# Nanobody replacements against a Hyphomicrobiales NUDIX protein

The target is a NUDIX domain-containing protein from Hyphomicrobiales.

Target sequence: MTTFGNKAQTNIPILAAGGVVLRGRKKPLVAVVQLRQQKTWVLPKGKLHKKETAVAAAKREAIEETGRDVVVYEYLGQISYVSGSSPKIAKFWRMEAHGKPRKLMSDVQSVKWLPLNKAVAKLSRPRERKFLQRVGPKALAAAERDSTRTSRLGRFFSRIASRVSLLRFWRYLLLI

Starting nanobody, numbered sequentially along the chain: EVQLVESGGGLVQAGGSLRLSCVASGIPSRMNDIAWYRQPPGNERDWVATIAEDDALYADSVKGRFTVSRDNAKNTLYLQMNSLEPEDTATYYCWDIDNRIWGQGTLVTVSS

Here is the predicted structure of the unmutated complex.
């Protein structure tokens, strides 16, 4: 049924956002979530709310679907394809999960945390497997560089900062 | 203040070609995801093509005839339309997917 005034909105692209959510820095595990209805394993993602930015939606959906708070890092890329007569675009950011898990509050049945290669194999949708295969190694490398940079920065300041100012400077640096 | 301006429309005979441009202002040097739509006279807007990062997606009715591309230095998206048919007659719009803003449109008329 066609309704006047709303037809153009039904034809615009479907936009979703989510994350490649990592847990742990040395041996990061990747989140894959099981949808309650279809029982399919997917990356955490969902549709944008009205006036919601893609990155805000990505963060919200990652928290809702993994049950953990996340920190959002860099944009990794997107999956785009045609569904019916409309293009569909899902944008993804690298994220780091932390804190204790909470109960799942969305249409998610289960969450698994897997090494990258097993996460790729677990995903039910070929487009998501291909995407994670492509961006996953970069995401893991970026997470490792962040950990290494923090460690090197700490060692650098220990070498050149005075003993007294080391503790003050470390507290200041951690607050940034 | 994202603004989109389409140009390049006009009258062309069936079998001919046109290239439409969509110039964006207020956007970072890398263009957002942009879609082309068209509205035939007296009809609804229909999706035509989308360029999203490195992906180009096309409606079945235009595959093989239309090509979308972009020039990031000029903040310009192009729609190359070849082998035009009278059914391609429409006002063509670009849509910024990320900012959810329409351009003003450019009319393409394909005569028999």
């Amino acid at each position: 049924m066609t309704t006047f005034g709303n037809k153009a909105q039904t034809n615009i692209p479907i936009l979703a956002a989510g994350g490649v959510v990592l847990r742990g820095r040395k041996k990061p595990l990747v989140a894959v979530v099981q949808l309650r209805q279809q029982k399919t394993w997917v990356l955490p993602k969902g549709k944008l709310h009205k006036k919601e930015t893609a990155v805000a939606a990505a963060k919200r959906e990652a928290i809702e679907e993994t049950g953990r708070d996340v920190v959002v890092y860099e944009y990794l890329g997107q999956i785009s394809y045609v569904s019916g007569s409309s293009p569909k675009i899902a944008k993804f950011w690298r994220m780091e999960a932390h804190g204790k898990p909470r109960k799942l509050m969305s249409d998610v049945q289960s969450v698994k945390w897997l090494p990258l290669n097993k996460a790729v194999a677990k995903l039910s949708r070929p487009r998501e497997r291909k995407f994670l295969q492509r961006v996953g190694p970069k995401a893991l490398a970026a997470a490792e560089r962040d950990s290494t940079r923090t460690s090197r920065l700490g060692r650098f300041f220990s070498r050149i900062a005075s003993r007294v100012s080391l503790l003050r400077f470390w507290r200041y640096l951690l607050l940034i | 203040e994202v603004q989109l301006v389409e140009s390049g429309g006009g009258l062309v005979q069936a079998g001919g070609s046109l290239r439409l441009s969509c110039v964006a202002s207020g956007i970072p040097s890398r263009m957002n995801d942009i879609a082309w739509y068209r509205q035939p006279p007296g009809n609804e807007r229909d999706w035509v093509a989308t360029i999203a990062e490195d992906d180009a997606l096309y409606a079945d009715s235009v595959k093989g005839r239309f090509t979308v591309s972009r020039d990031n230095a000029k903040n310009t998206l192009y729609l190359q339309m070849n082998s035009l048919e009278p059914e391609d007659t429409a006002t063509y719009y670009c849509w910024d997917i990320d900012n959810r803003i329409w351009g003003q449109g450019t009319l393409v008329t394909v005569s028999s």

All structures and binding effects here come from computational prediction, not from laboratory measurement.

## Trial 1: D33->N

The binder's D33, in CDR1, hydrogen-bonds to target Q78, rests against I89 and forms a salt bridge with K91. With D33->N in place, the binder is predicted to far outperform the starting design, and it becomes the parent for what follows.

Asparagine keeps the Q78 and I89 contacts but gives up the salt bridge, while binder A52 now meets I89. Possibly, burying a charge beside hydrophobic I89 costs more than the salt bridge repays.

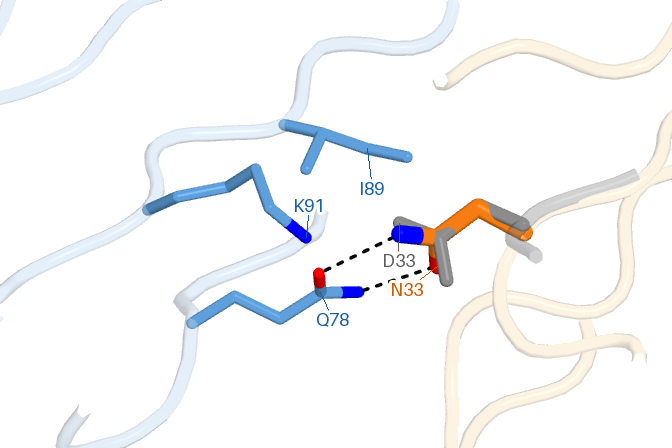
D33->N with target Q78, I89 and K91, showing the old side chain in gray, the new one in orange and target residues in blue. Dashes in these pictures mark polar contacts in a single prediction; the text goes by what most predictions agree on, which may be fewer bonds.

## Trial 2: I97->F

Binder I97, in CDR3, lies against target P13, L15 and I89. When I97->F is modeled, the complex is stabilized, so the replacement is carried forward.

The ring touches target P13, I14, P87 and I89, and binder W102 gains contact with P13. Broader coverage of this nonpolar patch probably outweighs the loss of binder Y37's hydrogen bonds to the target backbone at N11 and I12.

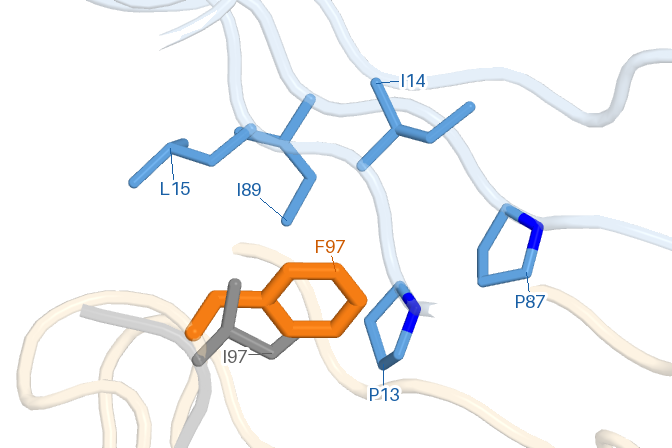
I97->F with target P13, I14, L15, P87 and I89.

## Trial 3: F97->V

This trial puts valine in place of the ring contacting target P13, I14, P87 and I89. The computed verdict on F97->V is detrimental, and the parent stays.

Valine touches the same residues isoleucine did, and binder Y37 recovers its hydrogen bond to target N11. The smaller side chain misses I14 and P87, which suggests that reach matters here.

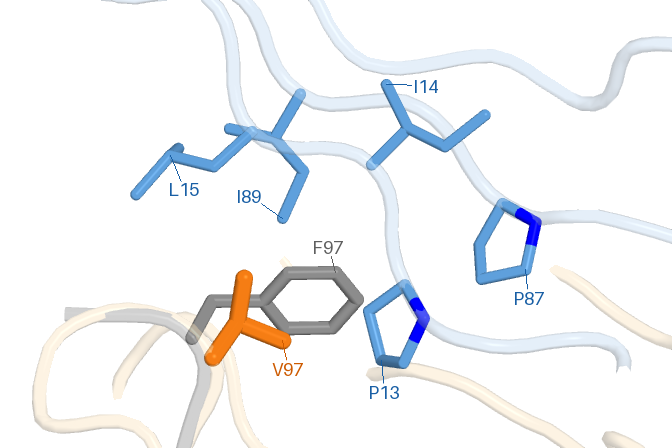
F97->V with target P13, I14, L15, P87 and I89.

## Trial 4: A52->L

Binder A52, in CDR2, sits against target I89. With A52->L installed, the nanobody is expected to be a roughly equivalent binder, and alanine stays.

Leucine contacts target S80 instead, while binder E53 and D55 lose their hydrogen bonds to Y75 and S80. The extra bulk seems to trade one set of contacts for another.

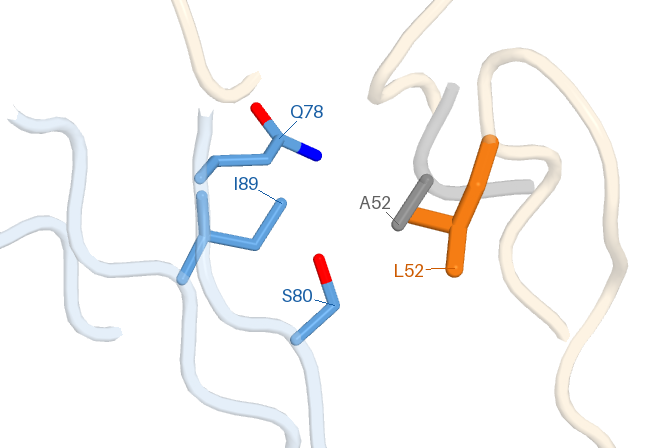
A52->L with target Q78, S80 and I89.

## Trial 5: N33->S

Binder N33 hydrogen-bonds to target Q78 and leans on I89. With N33->S in place, the binder is predicted to underperform the parent, so asparagine stays.

Serine keeps the hydrogen bond but no longer reaches I89. Being neutral and polar is apparently not enough, since size also seems to count.

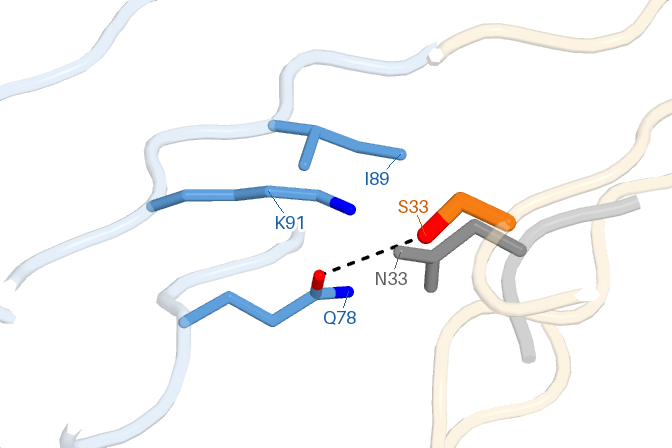
N33->S with target Q78, I89 and K91.

## Trial 6: E53->F/F97->R

Binder E53, in CDR2, hydrogen-bonds to target Y75 and touches Q78, while F97 covers the patch around P13 and I89. When E53->F/F97->R is modeled, the complex is severely destabilized, and both replacements are dropped.

No reliable binding orientation emerges. A charged arginine on a nonpolar patch is a plausible cause, but the two effects cannot be separated.

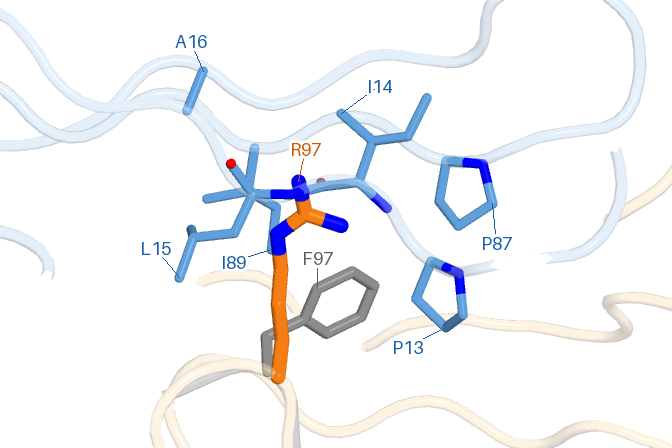
F97->R, overlaid on the earlier design's pose, with target P13, I14, L15, A16, P87 and I89.

## Trial 7: E53->R

Here the charge is reversed on the binder glutamate that meets target Y75 and Q78. The predicted effect of E53->R is inconsequential, leaving the parent unchanged.

Arginine still lies against Q78 but makes no hydrogen bond to Y75. Neither that bond nor the negative charge looks essential.

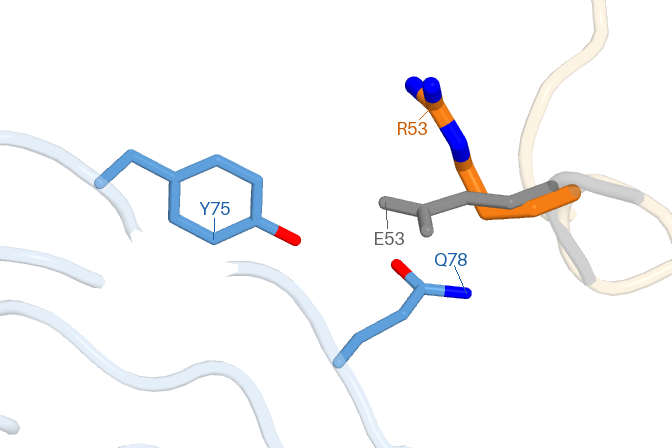
E53->R with target Y75 and Q78.

## Trial 8: N33->V/E53->W

Binder N33 contacts target Q78 and I89, and E53 contacts Y75 and Q78. With N33->V/E53->W installed, the nanobody is expected to be a far inferior binder, and neither replacement is kept.

The model cannot place it with confidence. Valine's side chain cannot hydrogen-bond to Q78, and tryptophan may crowd the site, so either or both could be responsible.

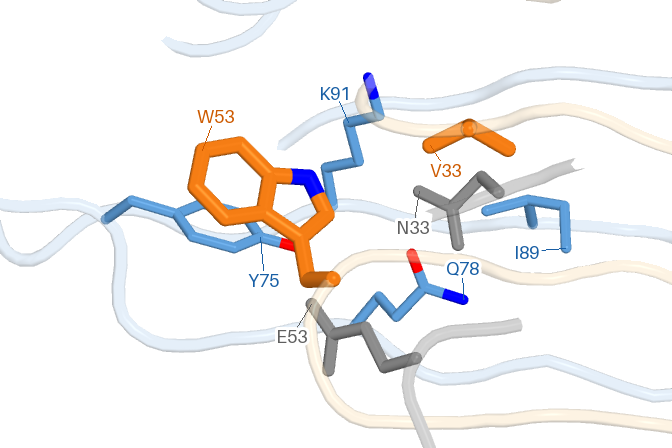
N33->V/E53->W with target Y75, Q78, I89 and K91.

## Trial 9: L57->P

Binder L57, in CDR2, lies along the target strand at S80, Y81 and V82. With L57->P in place, the binder roughly matches the parent in the prediction, and leucine stays.

Proline retains only V82, and binder D55 loses its bond to S80. New contacts may compensate: binder Y37 meets target P87, E53 forms a salt bridge with K91, and D54 hydrogen-bonds to Q78.

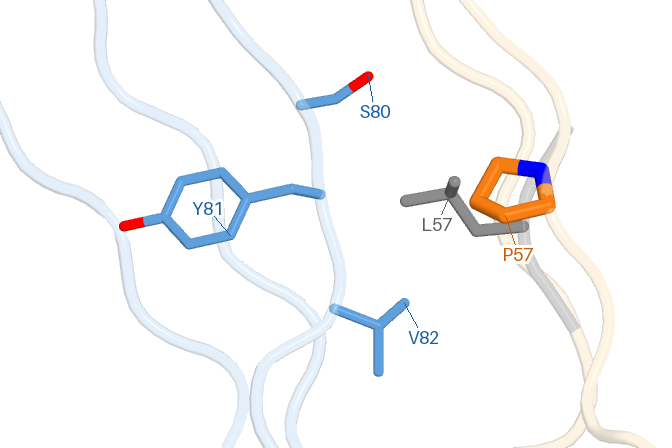
L57->P with target S80, Y81 and V82.

## Trial 10: D55->E

Binder D55, also in CDR2, hydrogen-bonds to target S80. When D55->E is modeled, the complex is essentially unaffected, so the parent stands.

The longer side chain keeps that bond and adds a salt bridge with target R127. Such a pair may earn little if it stays exposed to water.

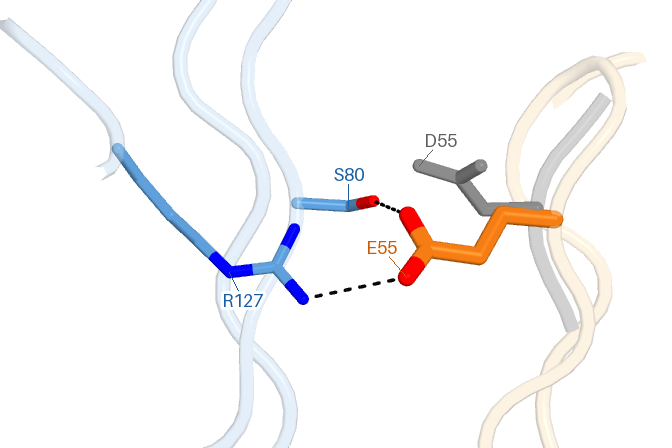
D55->E with target S80 and R127.

## Trial 11: R100->N

Binder R100, in CDR3, rests on target L48 and hydrogen-bonds to the backbone of H49 and E52. R100->N comes out as detrimental in the prediction and is discarded.

Asparagine makes no lasting target contact, probably because it is too short to reach this loop. Binder W95 gains target I12, but N33 loses I89, and both Y37 and W102 lose P13.

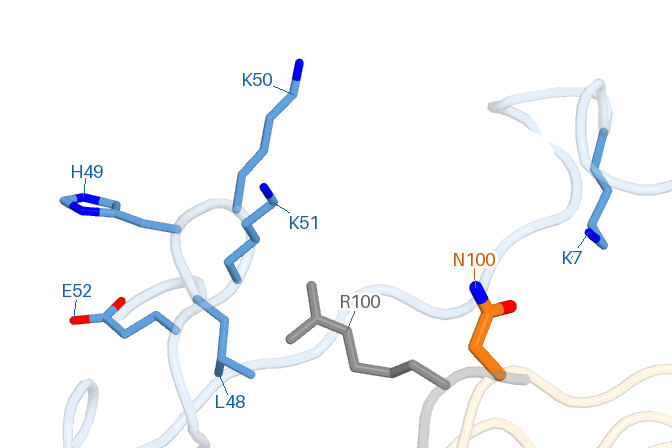
R100->N with target K7, L48, H49, K50, K51 and E52.

## Trial 12: D98->E/R100->Q

Binder D98, in CDR3, forms a salt bridge with target K91, while R100 contacts L48, H49 and E52. With D98->E/R100->Q installed, the nanobody is expected to be a superior binder, and it becomes the parent.

E98 keeps the salt bridge and also nestles against L15 and K91, while Q100 retains the backbone bond to H49. Binder W95 and W102 shift from target P13 to I12. Glutamate's extra reach may help, as may removing a positive charge near a lysine-rich loop, but neither replacement is tested alone.

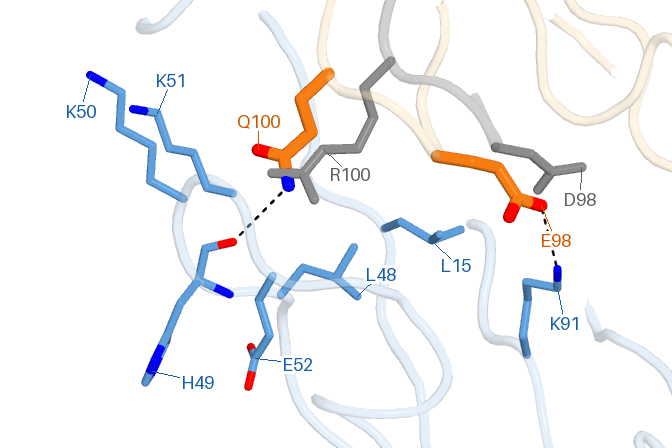
D98->E/R100->Q with target L15, L48, H49, K50, K51, E52 and K91.

## Trial 13: A52->I

In this parent, binder A52 only grazes target Q78, S80 and I89. With A52->I in place, predicted binding is about level with the parent's, so alanine remains.

Like leucine, isoleucine meets S80 while binder D55 loses its bond there. Binder W95 and Q100 gain backbone hydrogen bonds to target P13 and E52, respectively, and W102 loses I12. These changes appear to cancel out.

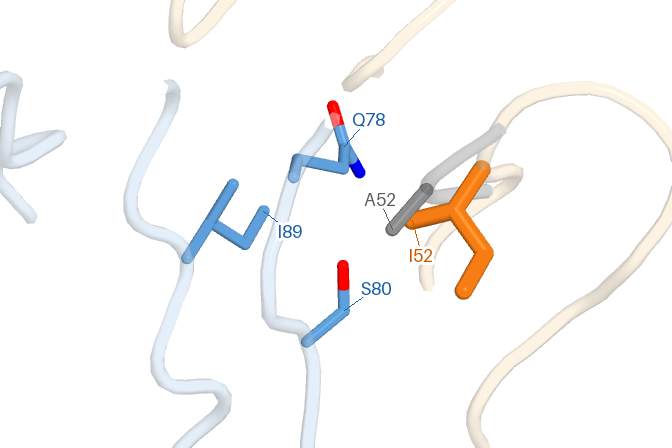
A52->I with target Q78, S80 and I89.

## Trial 14: E53->D

Binder E53 touches target Y75 and Q78 and hydrogen-bonds to the tyrosine. When E53->D is modeled, the stability of the complex hardly changes, and glutamate stays.

The shorter aspartate keeps only Q78. As with arginine, the result suggests that the Y75 contact is dispensable.

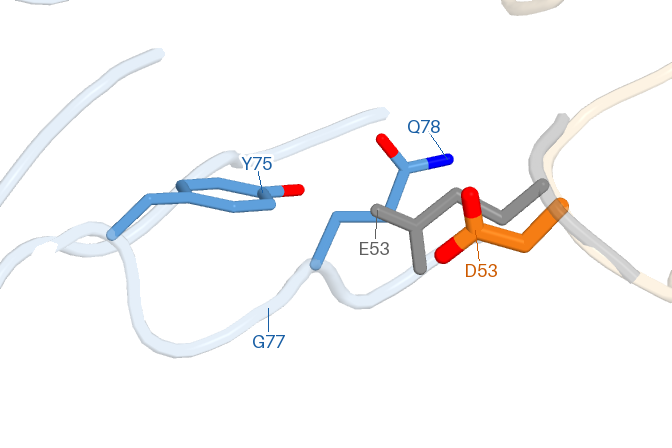
E53->D with target Y75, G77 and Q78.

## Trial 15: D55->L

A nonpolar side chain replaces the binder aspartate that hydrogen-bonds to target S80. The computed verdict on D55->L is inconsequential, and it is not carried forward.

Leucine only brushes S80. Together with the glutamate result, this suggests that position 55 contributes little.

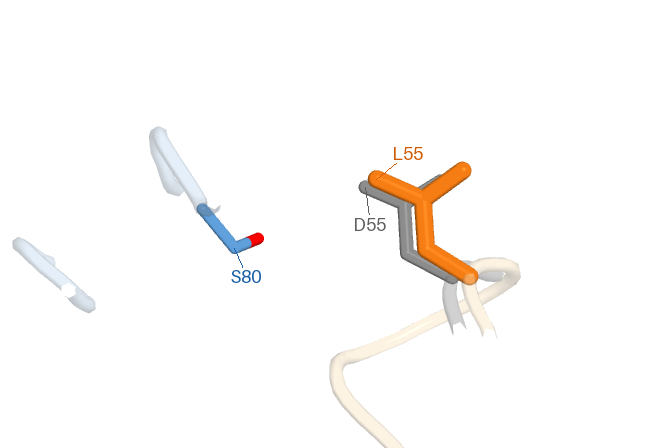
D55->L with target S80.

## Trial 16: F97->V

Valine is tried again, now in the parent carrying E98 and Q100, where F97 contacts target P13, L15, P87 and I89. With F97->V installed, the nanobody is expected to be a much inferior binder, so phenylalanine stays.

Valine again misses P87. Binder W47 also loses target S86, and Q100 loses its bond to H49. Contacts regained by Y37 with N11 and by W95 with P13 apparently cannot compensate, so the ring may help seat the wider interface.

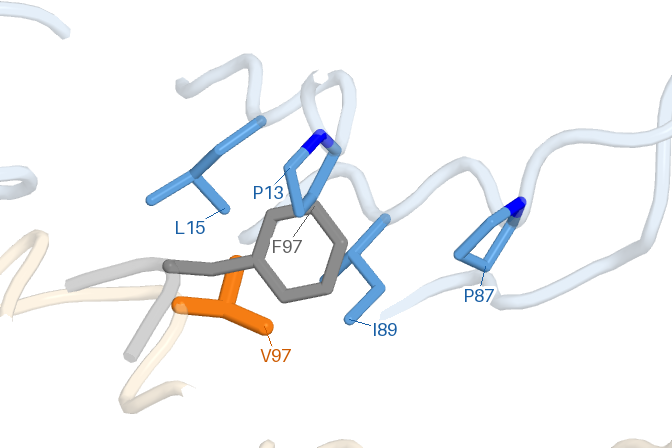
F97->V with target P13, L15, P87 and I89.

## The final design and what the target wants

The best design is D33->N/I97->F/D98->E/R100->Q, from trial 12. It is predicted to bind far better than the starting nanobody, with a confidently modeled interface.

Final sequence: EVQLVESGGGLVQAGGSLRLSCVASGIPSRMNNIAWYRQPPGNERDWVATIAEDDALYADSVKGRFTVSRDNAKNTLYLQMNSLEPEDTATYYCWDFENQIWGQGTLVTVSS

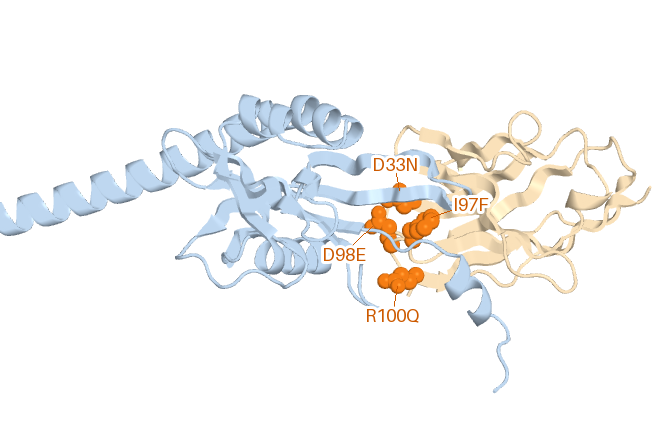
The whole final complex, with the target in pale blue, the binder in pale orange and side chains that differ from the start as orange spheres.

The predictions favor a neutral amide at binder position 33, able to hydrogen-bond to target Q78 while reaching I89, and an aromatic ring at 97 covering P13, L15, P87 and I89. They also favor E98 and Q100 as a pair, with the acid meeting target K91 and L15 and the amide reaching the H49 backbone.

Binder W47 covers target V82 and S85 through P87, while Y37, W95 and W102 gather around I12. These aromatics are never replaced, so their importance is inferred from contacts alone. In CDR2, positions 52, 53, 55 and 57 tolerate the single replacements tried, without a clear predicted gain.

The predictions argue against aspartate or serine at 33, smaller aliphatic residues at 97 and asparagine at 100. E53->F/F97->R and N33->V/E53->W are also combinations to avoid, although the blame cannot be assigned within either pair.